A phenylalanine in a charged loop, flanked by an arginine and aspartates, is the landmark of this site on a DUF971 domain-containing protein from Nannocystis. The binder is a nanobody, numbered sequentially along its chain. All structures and outcomes here are computed, so each verdict on binding is a prediction from a modeled interface, not a measurement.

Target: MTVPVDLAHHVRDNALEIAWADGLRVRLPVPLLRGWCPCATCQGHAPGLRFHDHGDAITLGHAEEVGAYALGLRFSDGHDSGIFSWSFLRALAEGREPQRV

Starting nanobody: QVQLQESGGGLVQPGGSLRLSCSASGSISRILMMGWYRQALGKQRELVANIYDGDPTAYIDSVKGRFTISRDNAKNMVYLQMNSLKPEDTAVYFCNANILLRGSRGRAEYYWGQGTQVTVSS

Backbone model:
Amino acid sequence: MTVPVDLAHHVRDNALEIAWADGLRVRLPVPLLRGWCPCATCQGHAPGLRFHDHGDAITLGHAEEVGAYALGLRFSDGHDSGIFSWSFLRALAEGREPQRV
Amino acid sequence: QVQLQESGGGLVQPGGSLRLSCSASGSISRILMMGWYRQALGKQRELVANIYDGDPTAYIDSVKGRFTISRDNAKNMVYLQMNSLKPEDTAVYFCNANILLRGSRGRAEYYWGQGTQVTVSS
């Protein structure tokens, strides 16, 4: 598991910037993060994760580290149950299919 | 159904340039990400570069400053401009995409192309 070395919320670009020690740096669009939210409400009981399009107007209201392993995100549509592990965020940054916890 | 088709690979001398292209076709509503992976003989497939909806990009360190990813949203195309090529860039290059299908009601899937060979040799 790779912990990021940098996190920044870019309000004007509506993106979360993440950087890792191995040099990967990306600005993930907030609507992308919302669509991949791994919480049980968003994903249900089906195997694998699915993207759910909530539109381009979704913004990020709050981000908070959860333990040493994840980032909790609160979105402008009131959704606040999303816990994004560092490995989950790394998969999104690499363009790989993210996996449930 | 979606198909990804790569083109632009070939044989080039060190220091040379190639431009890879990948087209996405099919029942596409929205492309969330397109990118390039490469696989050298005897090695695992590795990320080279991605471009996301809204145009942010990501690169691995070994290609920064030499490779440029870009896209044409109207044509569902992604390009990889590869300059200052080195023998260690020799690999099969695969196009990769995360695509929301038309009519899927929010289901997006990952797709891969067949690959195009890039060989950098004197």
């Amino acid at each position: 598991m790779t912990v990021p070395v940098d996190l920044a919320h870019h309000v004007r670009d509506n993106a979360l910037e993440i950087a890792w020690a191995d040099g990967l740096r990306v600005r993930l669009p907030v609507p992308l993060l919302r669509g991949w939210c791994p919480c049980a409400t968003c994903q249900g009981h089906a195997p694998g994760l699915r993207f759910h399009d909530h539109g381009d107007a979704i913004t990020l209201g709050h981000a908070e580290e959860v333990g040493a392993y994840a980032l909790g995100l609160r979105f402008s549509d009131g959704h606040d149950s999303g816990i994004f592990s560092w490995s989950f965020l790394r998969a999104l940054a690499e363009g790989r299919e993210p996996q449930r916890v | 159904q979606v198909q990804l088709q790569e083109s632009g690979g070939g044989l080039v001398q060190p220091g040379g340039s190639l431009r890879l292209s990948c087209s996405a076709s099919g029942s596409i509503s929205r492309i969330l990400m397109m990118g390039w992976y490469r696989q050298a003989l005897g090695k695992q497939r590795e990320l080279v570069a991605n471009i996301y909806d809204g145009d942010p990009t990501a690169y691995i360190d070994s290609v920064k400053g030499r490779f440029t990813i870009s896209r044409d949203n109207a044509k569902n195309m992604v390009y990889l401009q590869m300059n200052s090529l080195k023998p260690e860039d020799t690999a099969v290059y695969f196009c990769n995409a995360n695509i929301l299908l038309r009519g899927s009601r929010g289901r997006a899937e990952y797709y891969w192309g067949q690959g195009t060979q890039v060989t950098v040799s004197s």

At the outset, the binder's CDR1 reaches that loop: L32 lies against target F51, and R30 forms salt bridges with target D53 and D56. In CDR2, Y52 sits among target V26, L28, P29, L32 and A93, while Y110 in CDR3 covers target G95 to P98. Each mutant is compared with the parent sequence, meaning the best design up to that point.

The first mutant, N96Y with L100R in CDR3, is predicted to bind worse. Binder N96 only grazes target G95 in the parent, as L100 does target F51, and the mutant has no reliable docked pose. Either the added bulk or a charge beside the phenylalanine could be responsible.

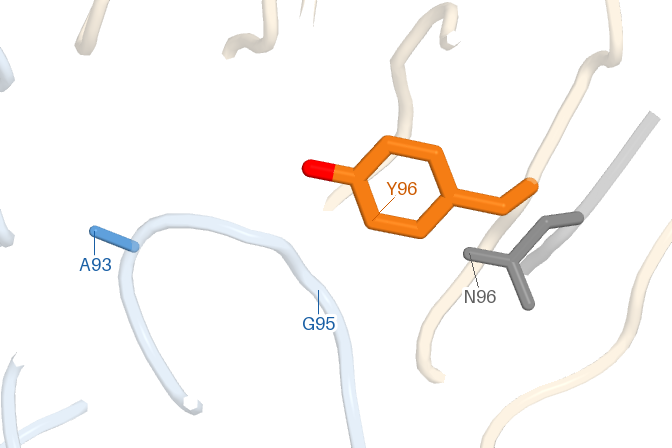
N96Y near target A93 and G95, with the old side chain in gray, the new one in orange and target residues in blue. These views use one predicted model apiece and draw its polar contacts as dashes; the discussion ignores those that don't recur across predictions.

Y52V, in CDR2, is predicted to weaken binding. The tyrosine rests against five nonpolar target residues and hydrogen-bonds to the backbone of target L92 and A93. With valine the complex cannot be placed with confidence, probably because so short a side chain cannot span that patch.

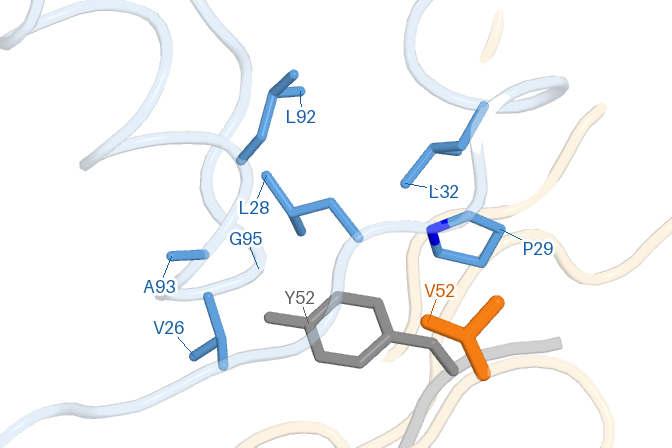
Y52V among target V26, L28, P29, L32, L92, A93 and G95.

N96T together with A108V, both in CDR3, is predicted to improve binding greatly. Binder A108 only brushes target F51, whereas V108 packs against target W36, a natural partner for a branched hydrocarbon. T96 makes no lasting contact. Binder N98 gains packing and a backbone hydrogen bond at target G95, while Y110 loses its bond to the backbone of target R96. The tryptophan contact is a plausible explanation, but neither replacement is tested alone. Both enter the parent sequence.

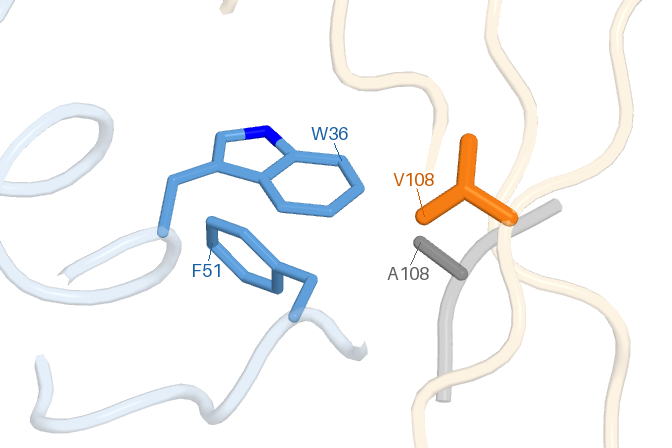
A108V beside target W36 and F51.

P56F in CDR2 plus R107E in CDR3 leaves predicted binding about the same. F56 keeps the proline's contacts with target R27 and P29 and adds target D13 and A15. Binder residue 107 hardly reaches target R50 with either charge, which may be why the reversal brings no evident benefit. Binder S104 also loses a hydrogen bond to that arginine. Neither replacement is kept.

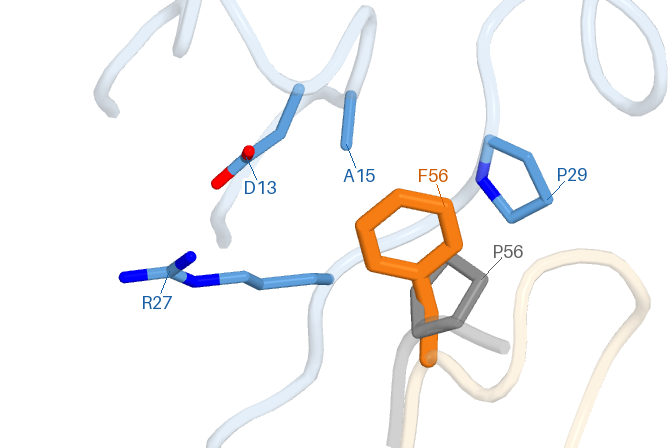
P56F with target D13, A15, R27 and P29.

With L100I in CDR3, the nanobody is predicted to bind more tightly. Leucine only skims target F51, but isoleucine packs against it, and binder L32 picks up target W36. Branching closer to the backbone seems to suit this aromatic surface, even though binder R30 loses its salt bridge to target D56. I100 is carried forward.

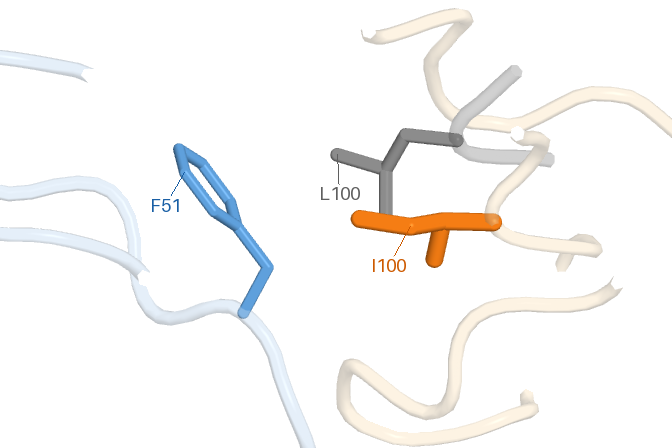
L100I next to target F51.

L32D, in CDR1, is predicted to impair binding severely. The binder's leucine lies against both target W36 and F51, and the aspartate version finds no dependable pose. A carboxylate there would likely give up water without gaining a charged partner.

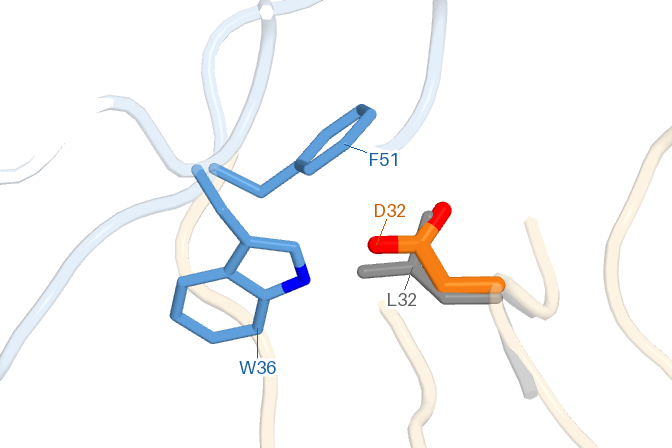
L32D by target W36 and F51, with the mutant laid onto the earlier design's pose.

The CDR2 replacement P56G gives a better predicted binder. In the current parent the proline has no stable target contact, and glycine scarcely meets target R27 and P29, so direct contacts do not explain the gain. Elsewhere, binder L32 now packs on target L32, binder L47 on target L24 and binder Y52 on target V26, and binder D53 no longer crowds the like-charged target D56. A more flexible turn may let the binder settle differently. G56 joins the parent sequence.

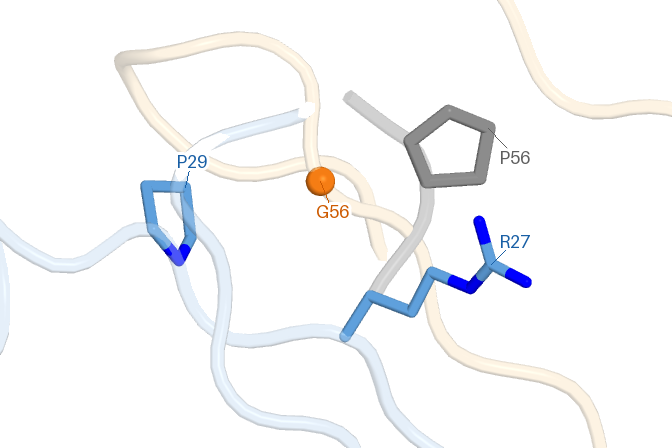
P56G near target R27 and P29, with the old binder laid onto the new pose.

The L32P mutant is predicted to bind more weakly. Binder L32 touches target L32, W36 and F51, but proline retains only W36, and binder V108 loses its own contact with that tryptophan. Being nonpolar is apparently not enough at this CDR1 position without leucine's reach.

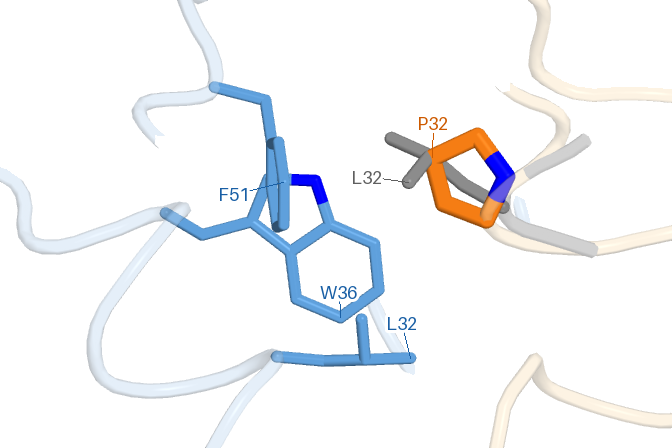
L32P facing target L32, W36 and F51.

Pairing R30K in CDR1 with R105G in CDR3 makes little difference to predicted binding. Lysine preserves the salt bridge to target D53 and packs on target F51 instead of D53. Binder residue 105 hydrogen-bonds to target R50 through its backbone, which glycine can do too. The parent sequence stays as it is.

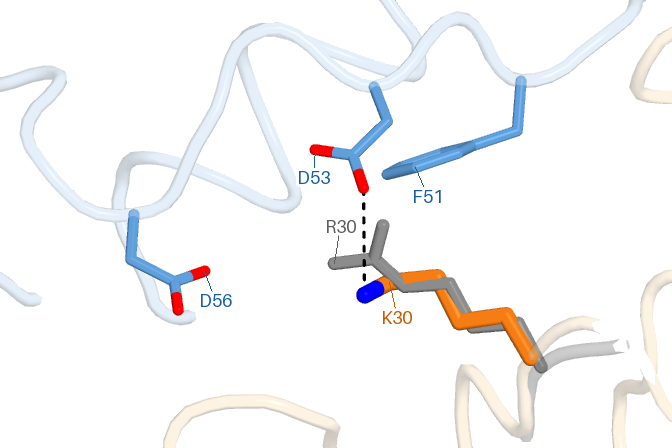
R30K with target F51, D53 and D56.

Y52F is predicted to bind about as well as the parent. The binder's phenylalanine loses the hydrogen bond to the backbone of target A93, but keeps all five packing partners and adds target L92. Together with the valine result, this suggests that the ring matters more than the hydroxyl. Y52 is retained.

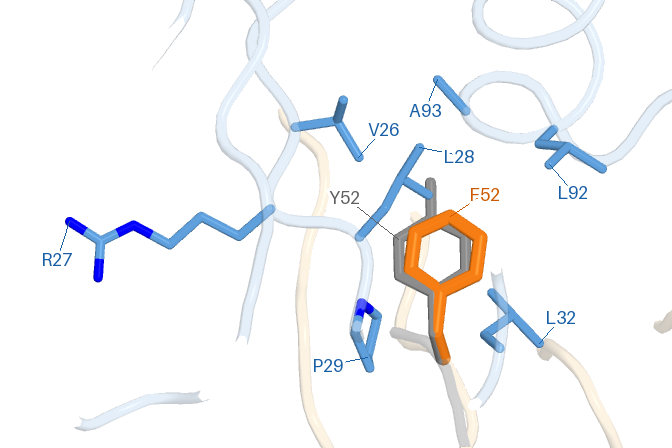
Y52F amid target V26, R27, L28, P29, L32, L92 and A93.

Predicted binding is essentially unchanged by R107Q. Like arginine, glutamine at this CDR3 position makes only glancing contact with target R50, so removing the charge presumably relieves little repulsion. It is not adopted.

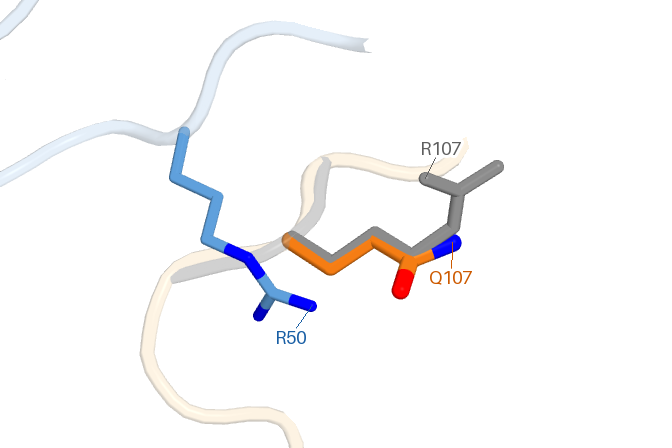
R107Q near target R50.

T57Y, in CDR2, is neither a better nor a poorer predicted binder. Both residues form a backbone-to-backbone hydrogen bond with target R27, on a strand. Tyrosine adds packing and another hydrogen bond to that arginine, and the contacts do not show why these bring no gain. The parent keeps T57.

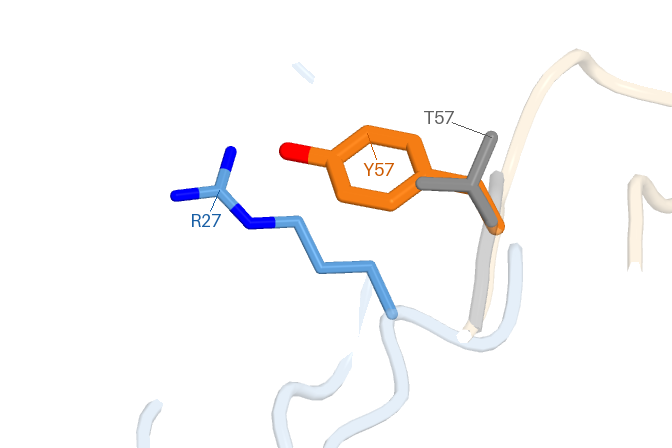
T57Y alongside target R27.

N50Y, also in CDR2, is predicted to bind far worse. The binder's asparagine hydrogen-bonds to the backbone of target A93 at the end of a helix. Tyrosine bonds to the backbone of target E94 instead and packs on that residue. The likely problem is a large ring in a space suited to a small amide.

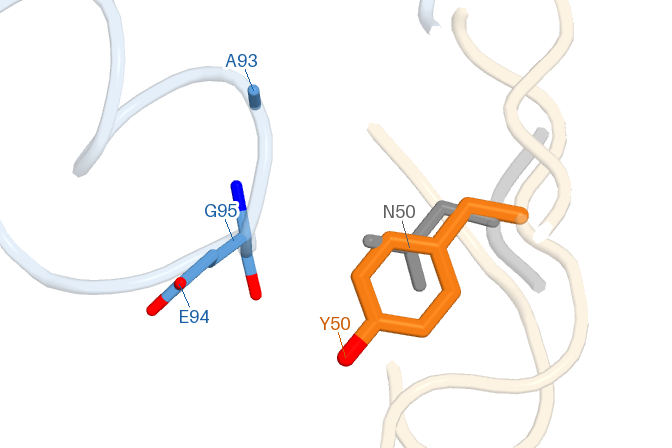
N50Y against target A93, E94 and G95.

Combining Y52F with R105G has no clear effect on predicted binding. Binder F52 again trades the hydrogen bond to target A93 for packing on target L92, and G105 maintains the backbone bond to target R50. Both replacements appear tolerated, but neither is taken up.

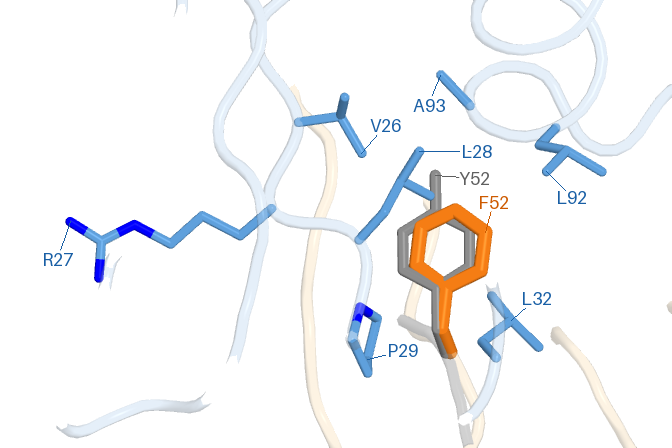
Y52F in the double mutant, with target V26, R27, L28, P29, L32, L92 and A93.

G56N comes out level with the parent in predicted binding. Asparagine packs on target R27 and P29, which glycine hardly reaches, but binder Y52 loses packing on target A93 and binder I60 slips off target G23 and L24. These changes may offset each other, and G56 remains.

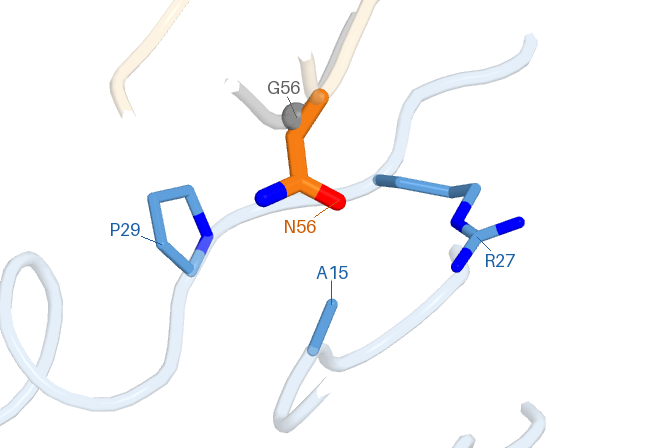
G56N near target A15, R27 and P29.

N50Q is predicted to impair binding. Glutamine keeps the hydrogen bond to the backbone of target A93 and adds both a backbone bond and packing at target E94, so the contacts alone do not explain the loss. As with tyrosine, a side chain longer than asparagine may fit poorly against the helix end.

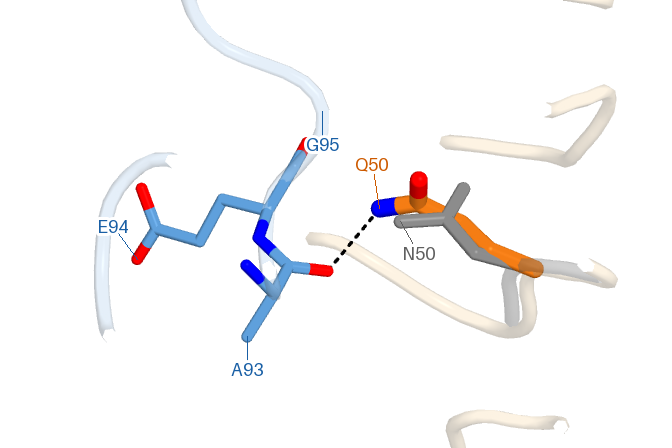
N50Q beside target A93, E94 and G95.

The best design overall carries P56G, N96T, L100I and A108V. It has a confidently modeled interface and is predicted to bind far more tightly than the starting nanobody.

Final nanobody: QVQLQESGGGLVQPGGSLRLSCSASGSISRILMMGWYRQALGKQRELVANIYDGDGTAYIDSVKGRFTISRDNAKNMVYLQMNSLKPEDTAVYFCTANIILRGSRGRVEYYWGQGTQVTVSS

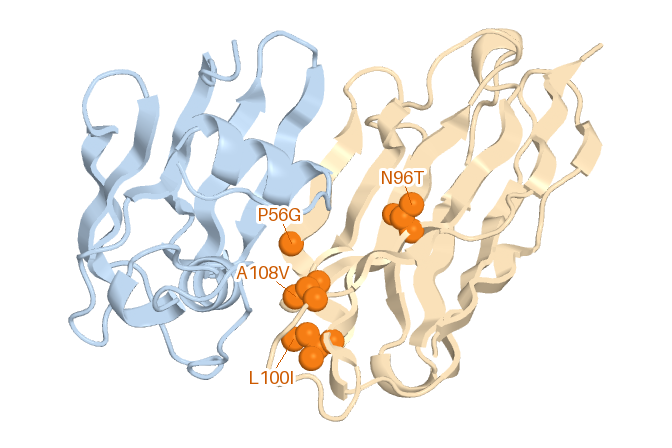
The whole final complex, with the target in pale blue, the binder in pale orange and side chains that differ from the start as orange spheres.

For this target, the predictions favor nonpolar side chains at two patches. The one around target W36 and F51 takes branched residues: leucine at binder 32, isoleucine at 100 and valine at 108, the last tested only alongside T96. The one formed by target V26, L28, P29, L32 and A93 wants an aromatic ring at binder 52, either tyrosine or phenylalanine.

Much of the remaining interface involves the backbone. Binder T57, Y59 and D61 pair with target R27, R25 and G23, while binder residues 104 to 106 bond to target R50 and F51. Binder Y37, N50 and N98 hydrogen-bond to the main chain of target A93 to G95, with Y110 packed alongside. Here the predictions favor asparagine at binder 50 and glycine at 56, where asparagine does about as well. Arginine or lysine at binder 30 can supply the salt bridge to target D53.

The replacements to avoid, going by the predictions, are aspartate or proline at binder 32, a small residue such as valine at 52, longer side chains at 50, and the N96Y and L100R pair. Extra contacts with target R27 or a different charge at binder 107 offer no predicted gain in the mutants tried.